# Shaping a minibinder against a bacterial alcohol dehydrogenase-like domain

Our target was a bacterial protein containing an Fe-containing alcohol dehydrogenase-like C-terminal domain. The site was mostly helical, with a few loops, and mixed hydrophobic and charged side chains with several histidines.

The target sequence: MVQSKAALFSVLDPNKTFSLPTRQLANGVVDAFVHVMEQYLTYPVNGQVQDRFAEGLLQTLIEIGPKILEDSADYDTRANLMWAASMALNGLIGAGVPQDWSTHLIGHELTALYGIDHARTLAIVLPANLQVRRQEKREKLLQYAARVWQIVEGDEEQRIDAAITRTRTFFEQLGLPTRLSDYGLGETDIEIIITQLKSHNLTQLGEHKTVSLEISREILETSI

The starting minibinder, 63 residues long: NLFAAAREIVYDHKDDPEEAYDKLEELFEEVFEDGDPTEEDIEQAEEAVFLFHIEFPGFDFFR

Co-folded model of the target and the binder:
């Protein structure tokens, strides 16, 4: 009883419940990556320090992700993942900047309805979310393309296309399929998901509160 | 699944974070003390705690 209560308390404390060693490491890389993206790919507020920290974390995750597939027991790789995941969630990169979370909140419906792993729901939703909302995220998507992926050639639309493609390809490289259809879901499931979002009053998501049910539907349709 | 149950507790008690916390504790107690928790259960519980923090920023866990 006492030991069990202590374990439950540990699960409920976010500083104690974040754990990388007992989970699929590839899922951990994507989870950390998307947590950073939801605080980074928002509207600009001249958060130079927060942006640089976020960009450094993203670059680190891009470098160590494939290494985890090659040698999941490597101490340095696991340690860097633990550091990156901790920094993604400790409030540092999100302090004083806009935060999105629409990818997470939409993805939560997929976990709740279909039992899809949390990180996999993020891999499905984020690339589609960026595609649908690219106009409102334009400045930061161009910055992301240049600073994280070194995409500097082509016109602005081409660079944004390339950055979204690299993001999707990165998740797939780590073994996480990125389409609803990869999980056996399609158009008929989207209306069920939208009904759940409505029932939970999740109708104005995102850093501008502009992700209505119609925009969430477009995101989900784009992810098929 | 555990995440679905935990999420409904959070959303059913949006105006009462104390009750949401108590209900989550009861749910987690059933899974982690009385059952054989899987790796999926642990991951889902961690995500439910993250959702709790989004919905109830500033809630004091040390009570």
């Amino acid at each position: 009883m006492v030991q069990s209560k202590a374990a439950l308390f540990s699960v409920l404390d976010p500083n104690k419940t974040f754990s990388l060693p007992t989970r699929q490491l590839a899922n951990g890389v994507v989870d950390a990556f998307v947590h950073v993206m939801e605080q980074y790919l928002t509207y600009p507020v001249n958060g130079q320090v927060q942006d640089r920290f976020a960009e450094g974390l993203l670059q680190t995750l891009i470098e160590i992700g494939p290494k985890i597939l090659e040698d999941s027991a490597d101490y340095d790789t696991r340690a860097n993942l633990m550091w990156a995941a901790s920094m993604a969630l400790n409030g540092l990169i999100g302090a004083g900047v806009p935060q999105d979370w629409s990818t997470h909140l939409i993805g939560h419906e997929l976990t709740a309805l279909y039992g899809i792993d949390h990180a996999r729901t993020l891999a499905i939703v984020l690339p589609a979310n960026l595609q649908v909302r690219r106009q409102e995220k334009r400045e930061k998507l161009l910055q992301y393309a240049a600073r994280v992926w070194q995409i500097v050639e082509g016109d602005e639309e081409q660079r944004i296309d390339a950055a979204i493609t690299r993001t999707r390809t990165f998740f797939e490289q780590l073994g996480l399929p990125t389409r609803l259809s990869d999980y056996g879901l399609g158009e008929t499931d989207i209306e069920i998901i939208i009904t759940q979002l409505k029932s939970h009053n999740l109708t104005q998501l995102g850093e501008h509160k502009t992700v209505s049910l119609e925009i969430s539907r477009e995101i989900l349709e784009t992810s098929i | 699944n555990l995440f679905a149950a935990a999420r409904e507790i959070v959303y059913d008690h949006k105006d009462d974070p104390e009750e949401a916390y108590d209900k989550l504790e009861e749910l987690f107690e059933e899974v982690f003390e009385d059952g054989d928790p899987t790796e999926e259960d642990i991951e889902q519980a961690e995500e439910a705690v993250f959702l709790f923090h989004i919905e109830f920023p500033g809630f004091d866990f040390f009570r």

Every structure and binding outcome here came from computation, and none was measured. The starting design could not be placed reliably on the target. Each mutant was built on, and compared with, the best design so far, which we will call the parent.

## 1. E55R

The E55R mutant, modelled with the target, was seemingly a stronger binder. With Glu55 in its third helix, the binder had no settled position; with Arg55 it found one, and the arginine grazed target Leu202. So light a touch hardly explained the gain, though the charge reversal may have helped. This mutant became the parent.

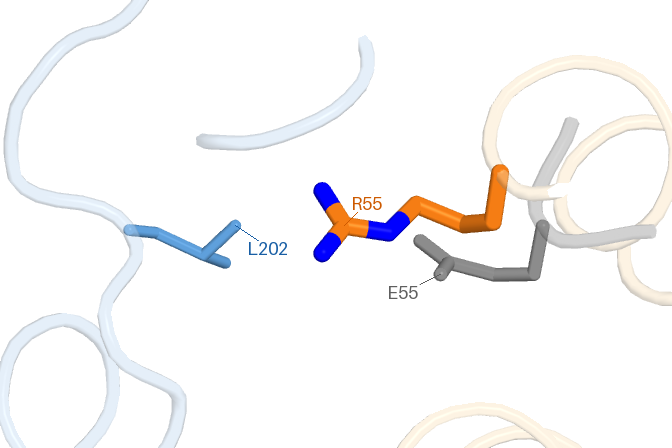
E55R near target Leu202, with the old side chain in gray, the new one in orange and target residues in blue. Each close-up shows one of several predicted models, with close polar atoms joined by dashes; the discussion ignores those that don't recur across predictions.

## 2. I54V

I54V brought a probable impairment of binding. Ile54, in the third helix, had rested against target Trp101, and with valine the binding mode became uncertain. One carbon shorter, valine perhaps reached the indole ring less well.

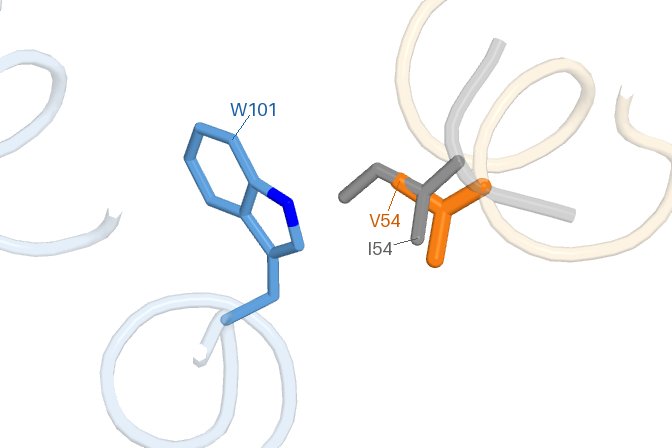
I54V beside target Trp101.

## 3. F50Y

Predicted affinity after F50Y was reduced. Phe50, a turn earlier in that helix, had nestled among target His35, Trp101 and His104. The tyrosine mutant had no dependable placement, suggesting little room for a hydroxyl there.

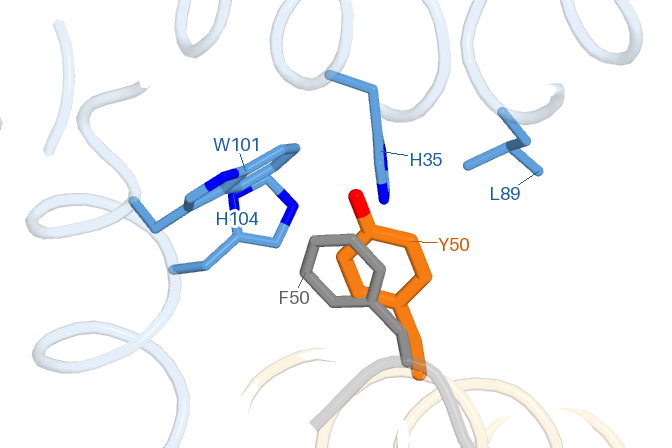
F50Y among target His35, Leu89, Trp101 and His104.

## 4. E46L

E46L was computed to be strongly affinity-lowering. Glu46, in the third helix, had sat near target Asp13, so removing its charge might have relieved repulsion. Yet the complex lost its defined arrangement, a result the contacts did not explain.

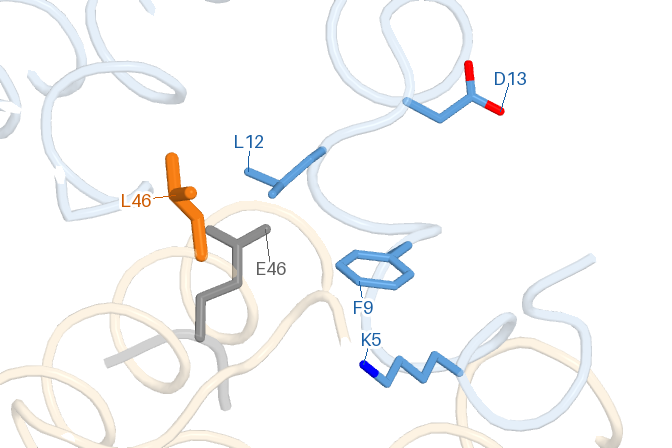
E46L near target Lys5, Phe9, Leu12 and Asp13.

## 5. E47R + H53F

Within the binder's third helix, E47R + H53F sharply decreased predicted affinity. Glu47 had lain against and hydrogen-bonded to target His108 and His118, despite the like charge of nearby Asp31; His53 had no consistent partner. The mutant could not be placed reliably. Losing those bonds was a plausible cause, but neither substitution was tested alone.

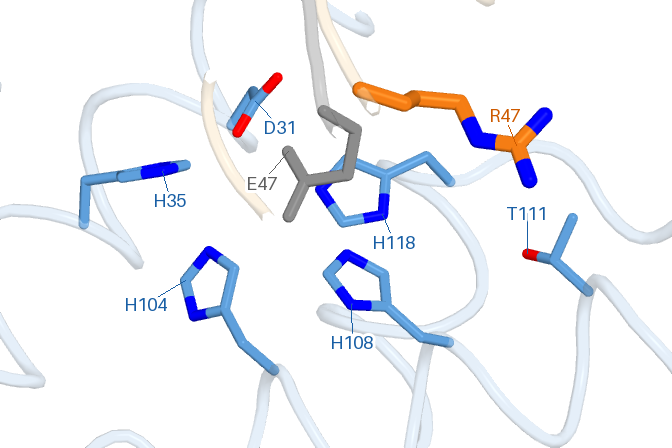
E47R near target Asp31, His108 and His118.

## 6. F61L

The modelled F61L mutant was seemingly no different as a binder. Phe61, in the C-terminal loop, had made no lasting contact, and leucine only brushed target Phe9. The parent kept its phenylalanine.

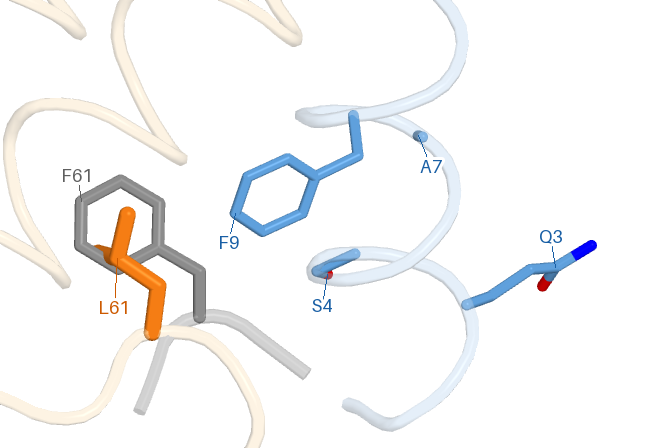
F61L near target Ser4 and Phe9.

## 7. F50R

F50R meant a probable weakening of binding. The phenyl ring that had met target His35, Trp101 and His104 gave way to a flexible, charged chain, and the binder no longer settled. Burying a charge among those rings was presumably costly.

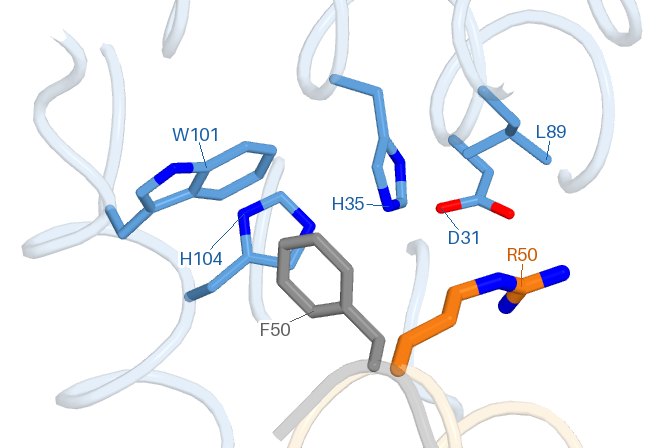
F50R with target Asp31, His35, Trp101 and His104.

## 8. R7H + E47Y

Expected affinity after R7H + E47Y was lower. Arg7, in the first helix, had formed a salt bridge with target Glu109, touched Ala112 and hydrogen-bonded to His200, while Glu47 had bonded to target His108 and His118. With both replaced, no clear binding mode emerged, and the blame could not be divided.

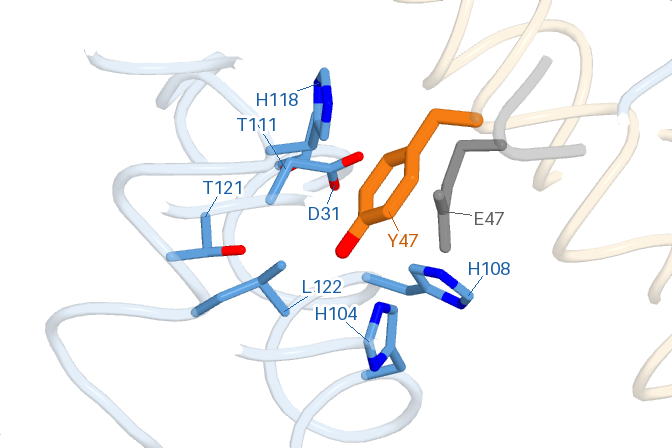
E47Y near target His108, Thr111 and His118.

## 9. Y11N + V49T

Y11N + V49T was predicted to be severely affinity-lowering. Tyr11, in the first helix, had leaned on target His200, and Val49, in the third, on target Phe9. The mutant's placement was unresolved. Both substitutions traded nonpolar surface for polar groups, and either could have been responsible.

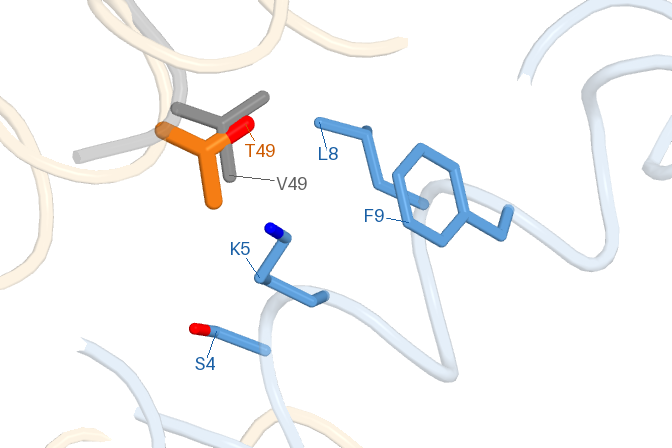
V49T near target Leu8 and Phe9.

## 10. R7Q

R7Q greatly increased the binder's computed affinity. Glutamine replaced the salt bridge to target Glu109 with a hydrogen bond, lay against His200 instead of bonding to it, and gave up Ala112. The shorter, neutral amide perhaps fitted this space better while still satisfying the carboxylate. R7Q joined E55R in the parent.

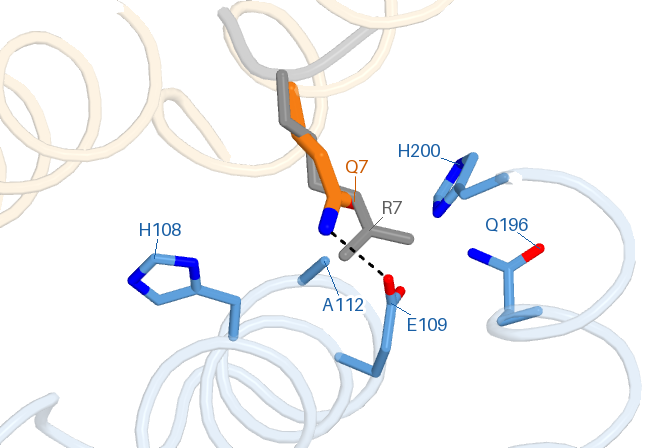
R7Q with target Glu109, Ala112 and His200.

## 11. L51F

The L51F mutant was seemingly a weaker binder in the model. Leu51, in the third helix, had touched target His108, and phenylalanine reached Leu105 as well. But the binder shifted: its Glu43 gained a hydrogen bond to target Gln24, while its Tyr11 left target Leu202. The larger ring may have nudged it out of a better fit.

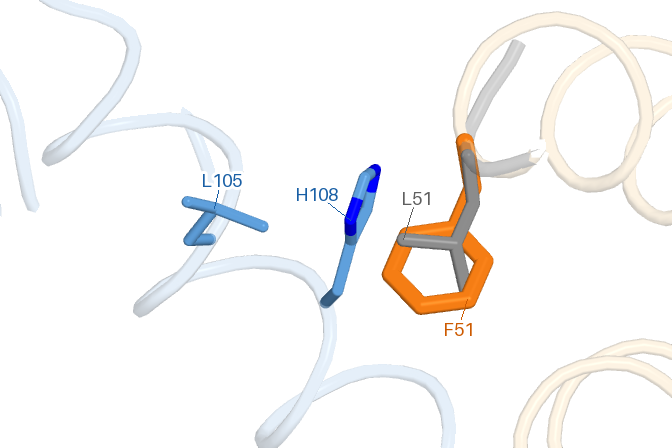
L51F beside target Leu105 and His108.

## 12. E25I + E29Q

E25I + E29Q gave a probable improvement in binding. In the second helix, Glu25 had only skimmed target Ser4, whereas Ile25 settled against Phe9. Glu29 had lacked a regular partner, and Gln29 lightly touched target Ser4 and Lys5. The binder moved, bringing its Tyr21 into a hydrogen bond with target Lys5 and its Phe32 onto target Leu8. Better hydrophobic coverage was a likely reason, though the credit belonged to the pair. Both were carried forward.

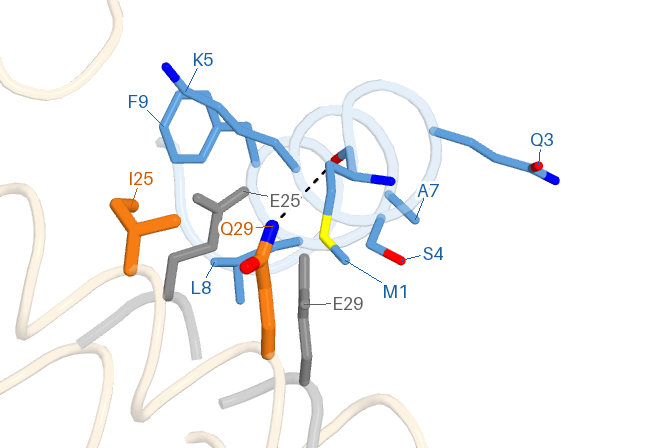
E25I + E29Q near target Ser4, Lys5, Leu8 and Phe9.

## 13. E39N + E47Y

Predicted affinity after E39N + E47Y was much reduced. Glu39, early in the third helix, had lain against target Arg23 and hydrogen-bonded to its backbone; asparagine merely grazed Gln24. Tyr47 touched target His108, Thr111 and His118 but lacked the glutamate's hydrogen bonds. Added bulk apparently could not replace the polar anchors lost at the two positions.

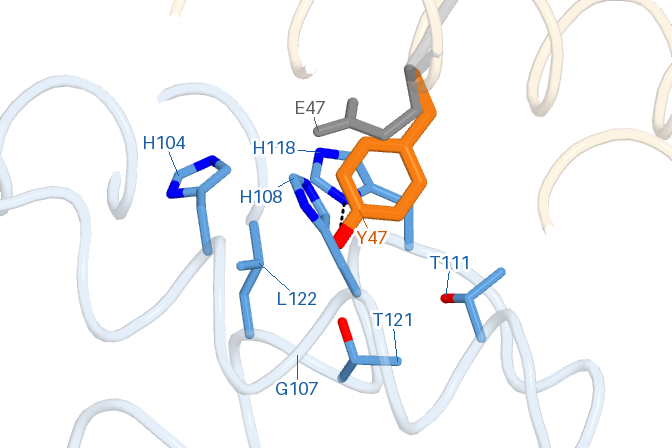
E47Y with target His108, Thr111 and His118.

## 14. F3Y + E47T

F3Y + E47T was classed as affinity-lowering in the prediction. Tyr3, in the first helix, kept the phenylalanine's contacts with target His108, Thr111 and Ala112 and added a hydrogen bond to His108. Thr47 still touched target His108 and His118 but bonded to neither, and binder Glu43 now met His118. The lost bonds may have outweighed these gains, although neither substitution was isolated.

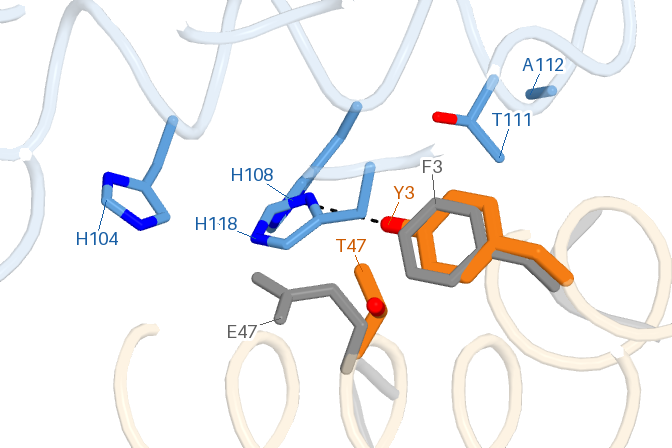
F3Y + E47T with target His108, Thr111, Ala112 and His118.

## 15. E47M + F50A

Together, E47M + F50A drastically decreased modelled affinity. Methionine could not reproduce Glu47's hydrogen bonds to target His108 and His118, and alanine removed the ring that had sat among target His35, Leu89, Trp101 and His104. Stripped of both neighbouring anchors, the binder had no trustworthy placement.

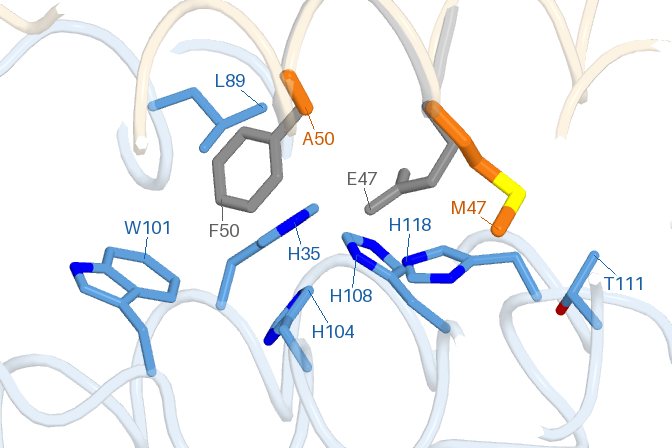
E47M + F50A, laid onto the parent's pose, with target His35, Trp101, His104, His108 and His118.

## 16. F50Y

Modelled on the current parent, the F50Y mutant was seemingly a weaker binder. Tyrosine retained target His35 and Trp101 but lost Leu89 and His104, and binder Ile54 came away from Trp101. The hydroxyl probably kept the ring from seating fully, in keeping with the earlier F50Y result.

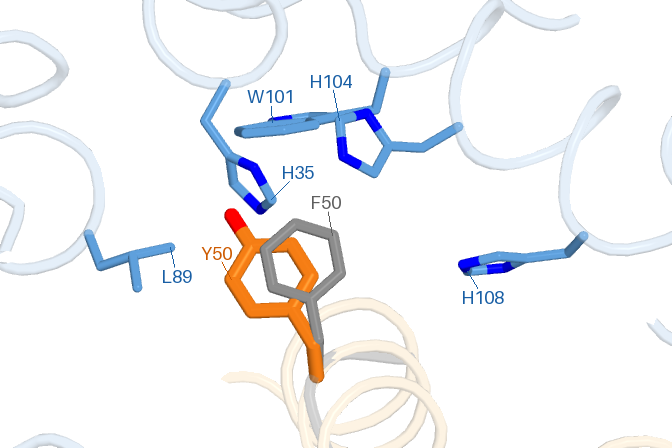
F50Y with target His35, Leu89, Trp101 and His104.

## 17. I42R

I42R was probably a wash for binding. Ile42, in the third helix, had touched target Val11, and arginine did too, perhaps through the aliphatic part of its chain. The parent stayed as it was.

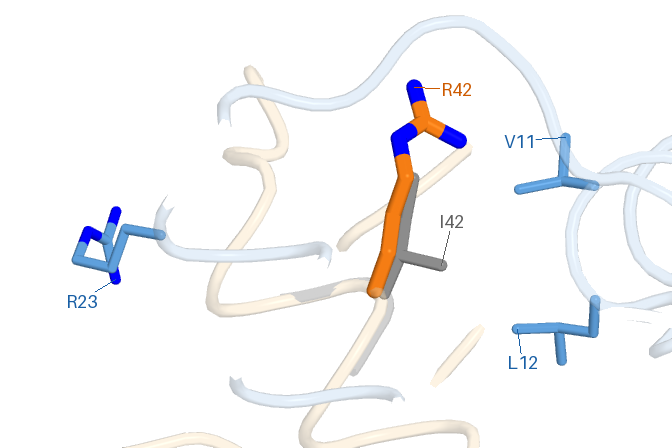
I42R near target Val11, Leu12 and Arg23.

## What this target wanted

The best design carried R7Q + E25I + E29Q + E55R. It was predicted to bind far better than the starting design, with a confidently modelled interface.

Its sequence: NLFAAAQEIVYDHKDDPEEAYDKLIELFQEVFEDGDPTEEDIEQAEEAVFLFHIRFPGFDFFR

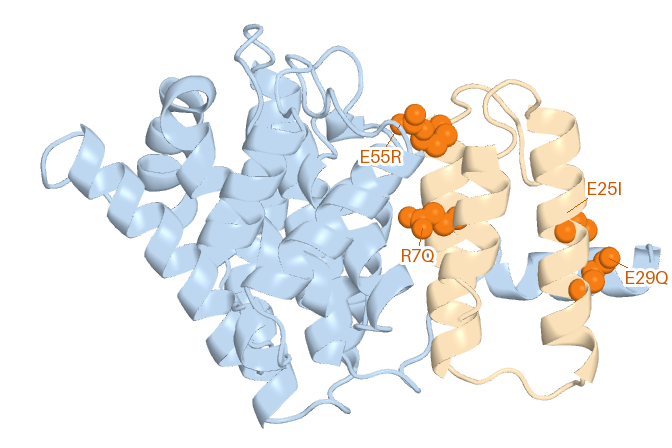
The final complex, with the target in pale blue, the binder in pale orange and side chains that differ from the start as orange spheres.

In the binder's third helix, the predictions favored an unsubstituted phenyl ring at position 50, among target His35, Leu89, Trp101 and His104, flanked by Leu51 against His108 and Ile54 against Trp101. They also appeared to favor glutamates at 47, bonded to target His108 and His118, and at 39, bonded to the Arg23 backbone, though these were changed only in double mutants.

In the first helix, they favored the neutral amide of Gln7 facing target Glu109, with binder Phe3 against target His108, Thr111 and Ala112, and binder Tyr11 against His200 and Leu202. Elsewhere they favored hydrophobic cover for target Leu8, Phe9 and Leu12, supplied by binder Ile25, Phe28, Phe32, Phe61 and Phe62. Arg55 was a favored change without a clear structural explanation, while position 42 tolerated arginine.

The predictions argued against a hydroxyl or positive charge at 50, a bulkier ring at 51, a shorter side chain at 54 and leucine at 46. Neither an extra contact nor the removal of a like-charge pair was enough, by itself, to promise better predicted binding.